The target was a DUF982 domain-containing protein from Aquamicrobium.

Target sequence: MSTRTFDSPVFVKQSSGLIQEIACLEDALEFLYEWPGERRGPIHATALRACQKAFETDYPLAAARAAFVGFAKSSRILEDITTTMPWSQVNSSTAGSARGA

Starting nanobody, numbered sequentially along the chain: QVQLVESGGGSVQAGGSLRLSCAASGSVSSLNAVAWFRQAPGKGREGVAVIKYMNTLSDAVKGRFTISQDNAKNTLYLQMNSLKPEDTAMYYCAATSGKVPLRNVLRSDVYDYWGQGTQVTVSS

Computed backbone of the complex, before any changes:
């Protein structure tokens, strides 16, 4: 089984308004590869390199996660649970499996 | 429609090398992932190496095998070095035009197109 699971998932907001769960290195890599080319800048490049390095080597998974979070912040798509209503108060949330996981 | 034809299998002593080829024809521009799988007698089909966005190698073959492709020839390659008896299997080329998440690229059930296979036998 994969050893690539993050200690805690990262939640990002899609253009649709739906919340996407990034739970593992592979989720982060896929998100970064699918990010539009015209919106790629140095922070995207740094996140992609960090995630690739963690995938290919013993580079710390936590460091790759932190780089992805930095990308999500700079792209204004990061959903910080502390700045969002608690899951118990927002039963209609469309986020992935964040509840009870 | 995609057709896949493997070649390059054979018998080799442990420590040896082989290079497998997979010629693809048909609607190859629609493919989202291409892969090598293998099946040893009495075992399930297991992922060996995949190209989607990047190269993914199974833990069993990392450092010994290399996957590559030549888009001009529509050909997928598997370079197998430092072969072990455990590598003995029927090797299959596989591809899909469907969506396949990176976390699932080594799963056989996400691939639509399969070649007939080529046998690799590694003697000790």
């Amino acid at each position: 089984m994969s050893t690539r699971t993050f200690d805690s998932p990262v939640f990002v907001k899609q253009s649709s308004g739906l919340i996407q769960e990034i739970a593992c290195l592979e989720d982060a890599l896929e998100f970064l590869y699918e990010w539009p080319g015209e919106r790629r800048g140095p922070i995207h490049a740094t996140a992609l390199r960090a995630c690739q390095k963690a995938f290919e080597t013993d580079y710390p998974l936590a460091a790759a996660r932190a780089a992805f979070v930095g990308f999500a912040k700079s792209s204004r798509i990061l959903e910080d649970i502390t700045t969002t209503m608690p899951w118990s108060q927002v039963n209609s949330s469309t986020a992935g499996s964040a509840r009870g996981a | 429609q995609v057709q896949l034809v493997e070649s390059g299998g054979g018998s080799v002593q442990a420590g040896g090398s082989l290079r497998l080829s997979c010629a693809a024809s048909g609607s190859v521009s629609s493919l989202n992932a291409v892969a090598w799988f293998r099946q040893a007698p009495g075992k399930g089909r297991e992922g060996v190496a995949v190209i989607k966005y990047m190269n993914t190698l199974s833990d069993a073959v990392k450092g010994r095998f290399t996957i590559s492709q030549d888009n001009a020839k529509n050909t997928l390659y598997l370079q197998m070095n430092s072969l072990k008896p455990e590598d003995t299997a029927m090797y299959y080329c596989a591809a899909t035009s469907g969506k396949v998440p990176l976390r699932n690229v080594l799963r056989s059930d996400v691939y639509d197109y399969w070649g007939q296979g080529t046998q690799v036998t590694v003697s000790s």

All structures and binding effects described here were computed, and would have to be confirmed by experiment.

## Variant 1

Substitution of the binder's tyrosine 53 to alanine, in CDR2, was predicted to be severely damaging relative to the starting design, which served as the reference. Tyr53 had packed against the target's helical residues Tyr33 and Glu34 and hydrogen-bonded to Glu34. With alanine, no reliable binding pose emerged, probably because a methyl group could supply neither the ring's surface nor its hydroxyl.

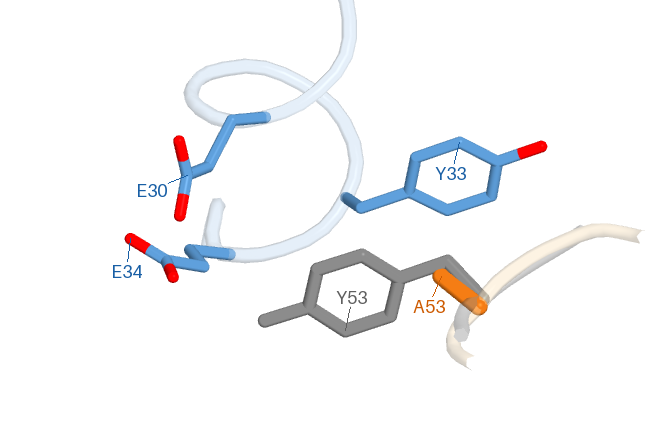
Tyrosine 53 to alanine, overlaid on the reference pose near target Glu30, Tyr33 and Glu34, with the old side chain gray, the new one orange and target residues blue. Each close-up shows one of several predicted models, with close polar atoms joined by dashes; the text follows the consensus of the predictions, so the two can differ.

## Variant 2

Combining lysine 52 to serine, tyrosine 53 to arginine and leucine 102 to isoleucine was predicted to be highly damaging. In the reference, binder Lys52 formed a salt bridge with target Glu30, while Leu102 in CDR3 rested against target Glu26, Leu29 and Glu30. The variant could not be placed with confidence. Losing Tyr53 may have been enough, leaving the other substitutions' effects unknown.

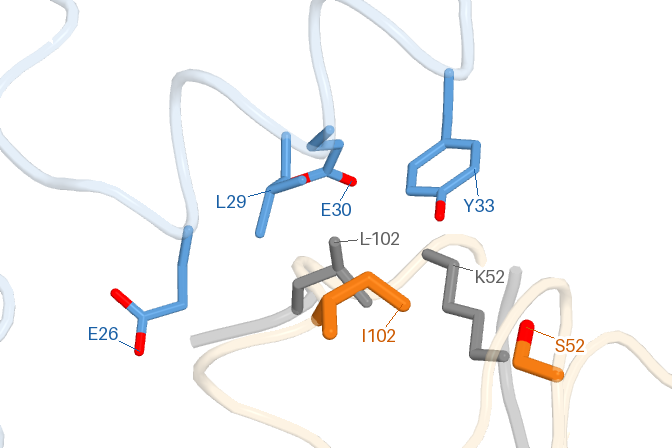
Leucine 102 to isoleucine and lysine 52 to serine, overlaid on the reference pose near target Glu26, Leu29, Glu30 and Tyr33.

## Variant 3

Tyrosine 53 to methionine, methionine 54 to tyrosine and proline 101 to isoleucine were together predicted to be very damaging. Binder Met54 had occupied a hydrophobic patch formed by target Leu29, Tyr33 and Phe55, whereas Pro101 only grazed target Glu30. No dependable pose was found, suggesting that an aromatic ring moved one position along did not stand in for Tyr53.

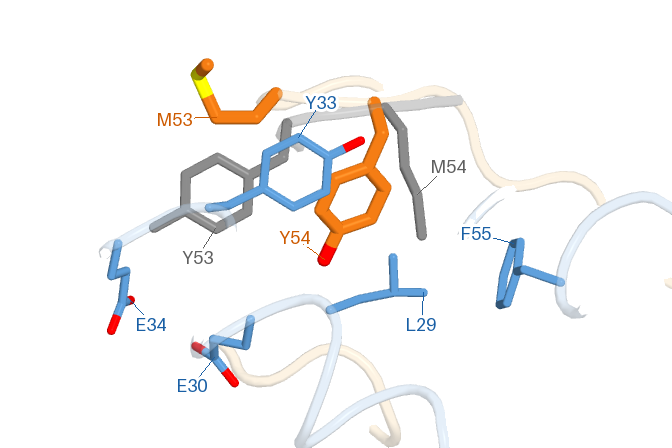
Tyrosine 53 to methionine and methionine 54 to tyrosine, overlaid on the reference pose near target Leu29, Glu30, Tyr33, Glu34 and Phe55.

## Variant 4

The next variant carried tyrosine 53 to valine, proline 101 to glycine and leucine 102 to histidine, and was predicted to be severely damaging. Its placement on the target was uncertain. Valine could not reproduce the tyrosine's hydrogen bond to target Glu34, glycine may have loosened CDR3, and histidine brought polarity to a position that had touched target Leu29. Any of these could have contributed.

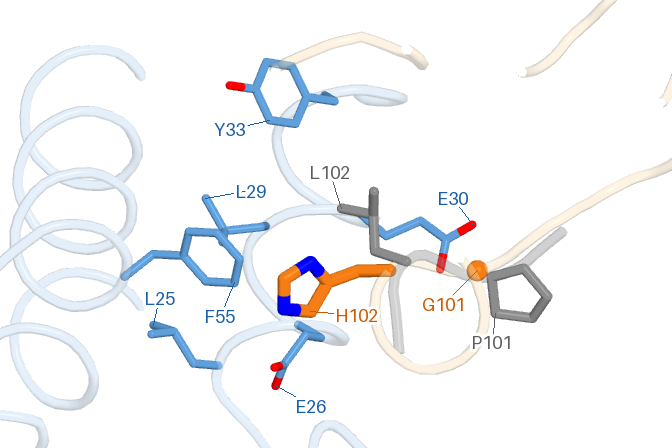
Leucine 102 to histidine and proline 101 to glycine, overlaid on the reference pose near target Glu26, Leu29, Glu30 and Tyr33.

## Variant 5

Changing asparagine 55 to serine, proline 101 to leucine and leucine 102 to tyrosine was predicted to be strongly damaging. No credible pose remained, although binder Tyr53 was intact. Asn55 and Pro101 had only brushed target Phe55 and Glu30, respectively. The likeliest cause was therefore position 102, where a bulky ring may not have fitted against the target helix, though this substitution was not tested alone.

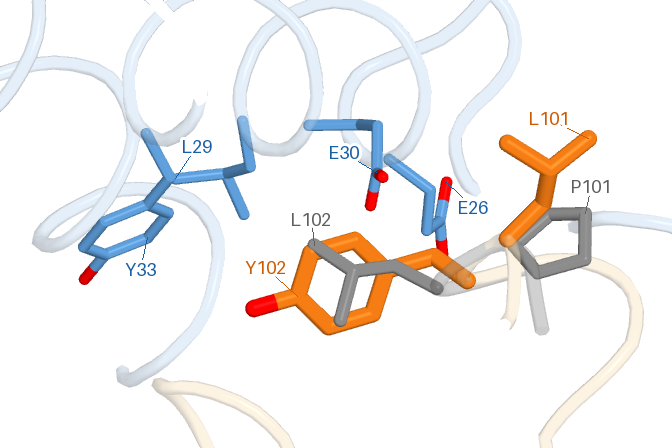
Leucine 102 to tyrosine and proline 101 to leucine, near target Glu26, Leu29, Glu30 and Tyr33.

## Variant 6

On its own, arginine 103 to threonine was predicted to be severely damaging. This CDR3 arginine had lain against target Glu26 and formed a salt bridge with Asp27. The short, neutral threonine left the binder without a well-defined pose, implying that this acidic stretch called for reach, positive charge or both.

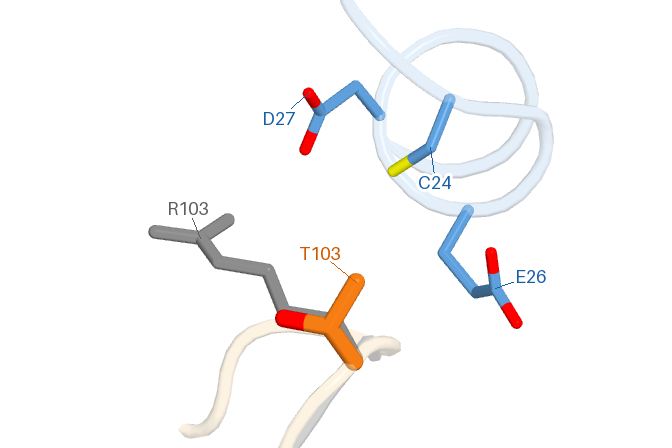
Arginine 103 to threonine, overlaid on the reference pose near target Cys24, Glu26 and Asp27.

## Variant 7

Three CDR2 substitutions, tyrosine 53 to tryptophan, methionine 54 to tyrosine and threonine 56 to phenylalanine, were jointly predicted to be very damaging. The original residues had faced target Leu29, Tyr33, Glu34 and Phe55, with Thr56 just reaching Phe55. No trustworthy pose was obtained. The larger rings may have crowded this surface, and tryptophan also lacked the tyrosine's hydroxyl.

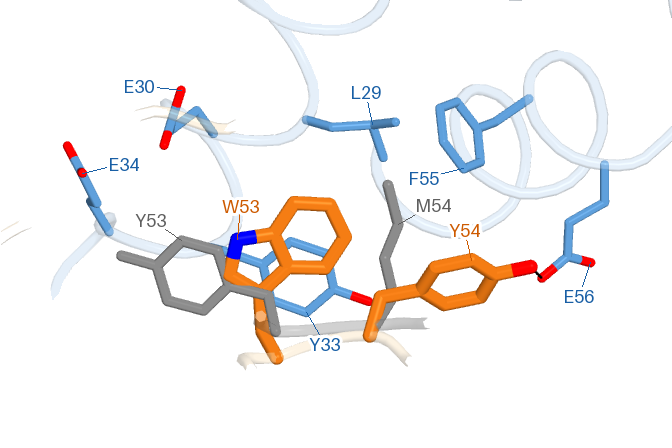
Tyrosine 53 to tryptophan and methionine 54 to tyrosine, near target Leu29, Glu30, Tyr33, Glu34 and Phe55.

## Variant 8

Proline 101 to lysine, in CDR3, was predicted to be advantageous. Where proline had scarcely touched target Glu30, lysine packed against it and formed a salt bridge. Binder Lys52 lost its own bridge to Glu30, so the charge pairing changed hands, and the gain may have come from the added packing or a better approach to the carboxylate. This variant became the reference.

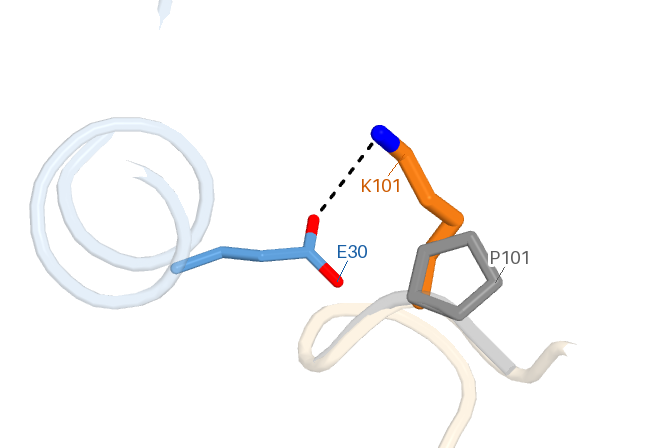
Proline 101 to lysine, beside target Glu30.

## Variant 9

Valine 34 to threonine, threonine 56 to isoleucine and asparagine 104 to histidine were predicted to be advantageous as a set. Binder positions 34 (CDR1) and 104 (CDR3) made no persistent target contact before or after. Thr56 packed against target Phe55 in the reference, and Ile56 did likewise. A fully nonpolar side chain plausibly suited that ring better, but its contribution was not isolated. All three substitutions were carried forward.

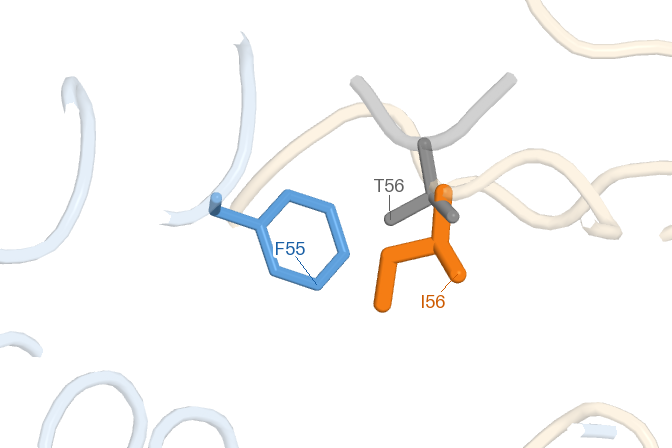
Threonine 56 to isoleucine, beside target Phe55.

## Variant 10

A variant with tyrosine 53 to leucine, isoleucine 56 to threonine and lysine 101 to leucine was predicted to be highly damaging, and it adopted no convincing pose. It gave up the lysine's salt bridge to target Glu30 and the tyrosine, which by then contacted target Glu30 as well as Tyr33 and Glu34. Earlier designs had kept a pose with Thr56 and without Lys101, pointing to position 53 as the probable cause.

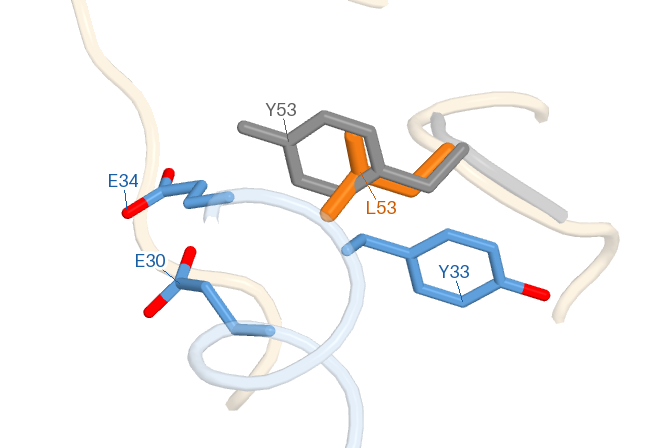
Tyrosine 53 to leucine, overlaid on the reference pose near target Glu30, Tyr33 and Glu34.

## Variant 11

Asparagine 55 to glutamine, glycine 98 to aspartate and lysine 101 to serine were predicted to be damaging in combination. Binder Ser101 made only glancing contact with target Glu30, losing the lysine's packing and salt bridge. Gln55 brushed target Phe55, and Asp98 had no lasting contact. A new salt bridge between binder Lys99 and target Glu34 apparently did not compensate, and the reference was retained.

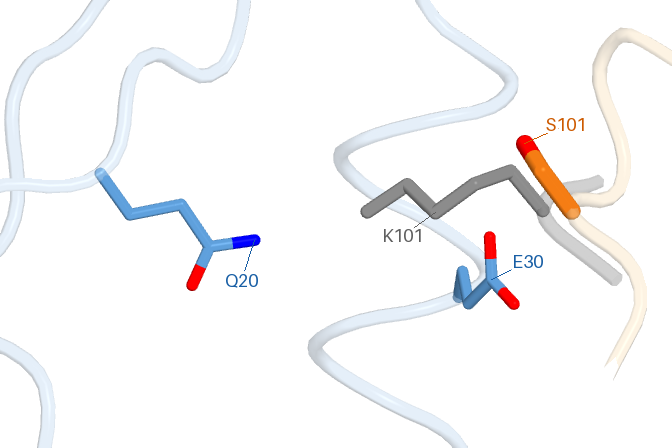
Lysine 101 to serine, with target Gln20 and Glu30.

## Variant 12

Together, alanine 33 to valine, glycine 98 to aspartate and serine 108 to proline were predicted to be advantageous. None of these binder positions, the first in CDR1 and the others in CDR3, steadily touched the target in either design. Elsewhere, binder Arg103 gained packing against target Asp27, and Leu102 lost its packing against Leu29. The contacts did not clearly explain the gain, which may have reflected altered loop shape or stiffness. This variant became the reference.

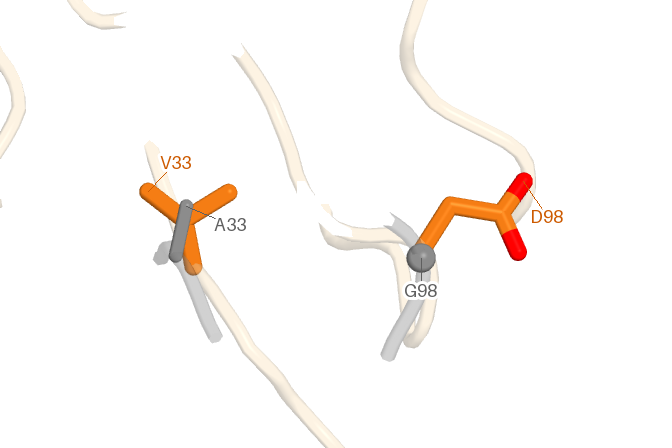
Alanine 33 to valine and glycine 98 to aspartate, with no target residue near enough to be drawn.

## Variant 13

Introducing tyrosine 53 to leucine, lysine 99 to arginine and leucine 102 to arginine was predicted to be severely damaging. In the reference, binder Tyr53 hydrogen-bonded to target Glu30 and Glu34, Leu102 packed against Glu26 and Glu30 with a backbone hydrogen bond to Glu30, and Lys99 had no stable contact. The variant yielded no reliable pose, despite adding positive charge opposite an acidic helix.

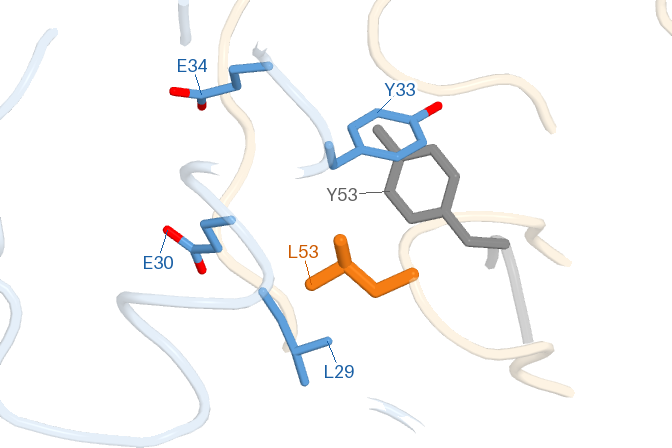
Tyrosine 53 to leucine, near target Leu29, Glu30, Tyr33 and Glu34.

## Variant 14

Tyrosine 53 to leucine alone was predicted to be very damaging. The binder again could not be confidently positioned, so this substitution sufficed to account for the previous result. Hydrophobic bulk without a ring or hydroxyl seemed inadequate against target Tyr33 and the flanking Glu30 and Glu34.

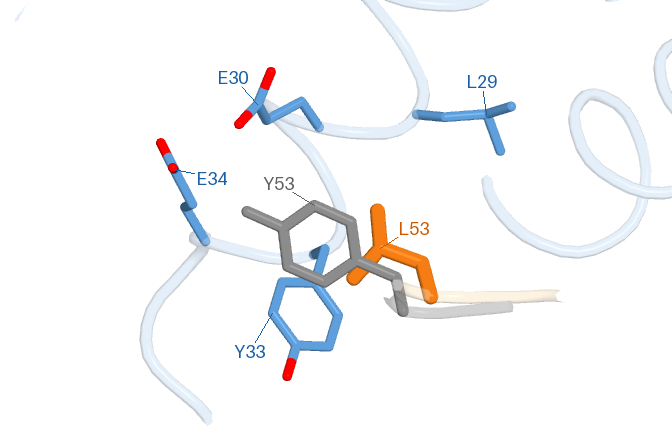
Tyrosine 53 to leucine as a single substitution, near target Leu29, Glu30, Tyr33 and Glu34.

## Variant 15

For tyrosine 53 to histidine, the effect was predicted to be strongly damaging. Histidine still packed against target Tyr33, but lost the packing and hydrogen bonds with Glu30 and Glu34, even as binder Lys52 regained its salt bridge to Glu30. The smaller ring appeared to preserve the aromatic contact while falling short of the carboxylates.

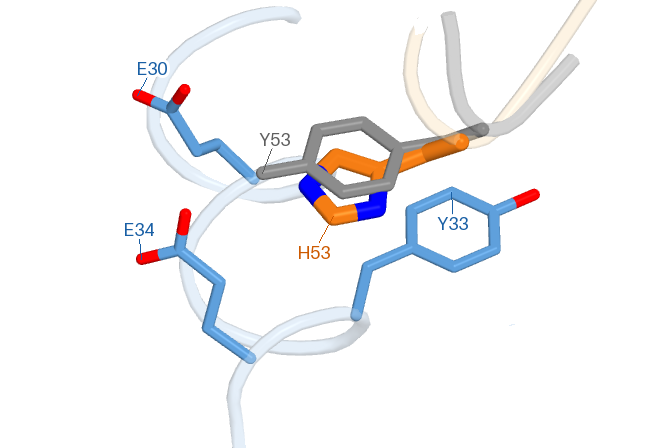
Tyrosine 53 to histidine, near target Glu30, Tyr33 and Glu34.

## Variant 16

The CDR3 substitutions valine 100 to alanine, lysine 101 to asparagine and leucine 102 to arginine were predicted to be severely damaging, and no secure pose resulted. In this reference, both Val100 and Lys101 only skimmed target Glu30, whereas Leu102 sat against Glu26 and Glu30. Loss of the leucine's fit was thus the most plausible explanation, although it was not isolated.

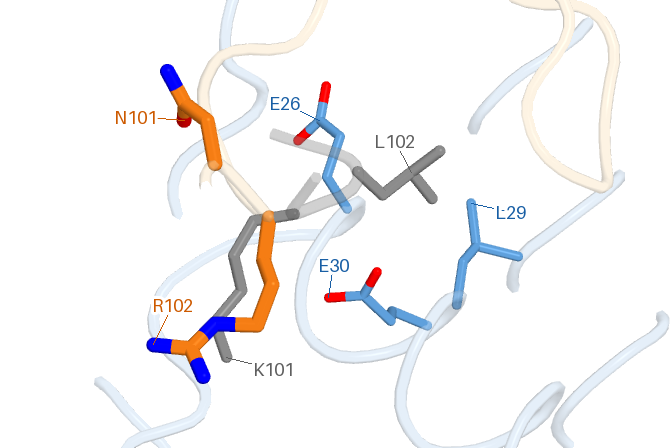
Leucine 102 to arginine and lysine 101 to asparagine, overlaid on the reference pose near target Glu26, Leu29 and Glu30.

## Final design and target preferences

Variant 12 was the best design overall, predicted to bind far better than the starting nanobody, with moderate confidence in its interface. It differed from the start by Val33, Thr34, Ile56, Asp98, Lys101, His104 and Pro108.

Final sequence: QVQLVESGGGSVQAGGSLRLSCAASGSVSSLNVTAWFRQAPGKGREGVAVIKYMNILSDAVKGRFTISQDNAKNTLYLQMNSLKPEDTAMYYCAATSDKVKLRHVLRPDVYDYWGQGTQVTVSS

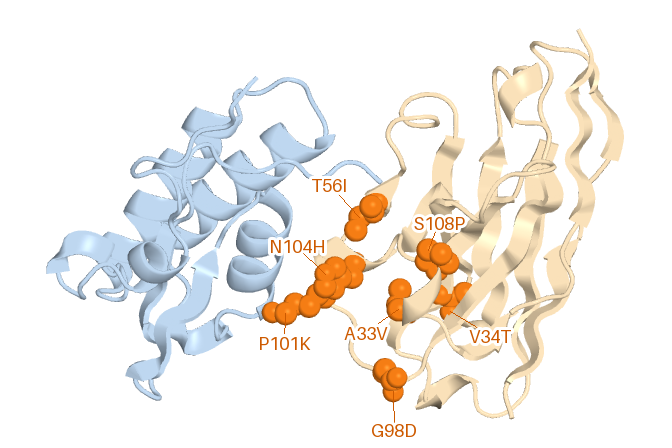
The final complex, with the target pale blue, the binder pale orange and side chains differing from the start as orange spheres.

The predictions favored a binder that paired hydrogen-bond donors and positive charge with the target's acidic helix while covering the adjacent hydrophobic patch. Single substitutions supported tyrosine at binder position 53, whose ring and hydroxyl engaged target Glu30, Tyr33 and Glu34, and arginine at 103, which packed against Cys24 and formed a salt bridge with Asp27. Lysine was preferred to proline at 101, although its bridge to Glu30 did not persist in the final model.

Nonpolar side chains appeared to suit binder positions 54 (methionine against target Leu29, Tyr33 and Phe55), 56 (isoleucine against Phe55) and 102 (leucine against Glu26 and Glu30), though none was varied alone. At the periphery, binder Asp59 hydrogen-bonded to target Ser2, and framework Lys62 to the backbone of target Phe55, while lying near the like charge of target Arg4. Neither position was tested.

The predictions argued against replacing binder Tyr53, shortening and neutralizing Arg103, or crowding CDR2 with large rings. They also disfavored every combination that changed Leu102, even to an arginine complementary in charge to the helix.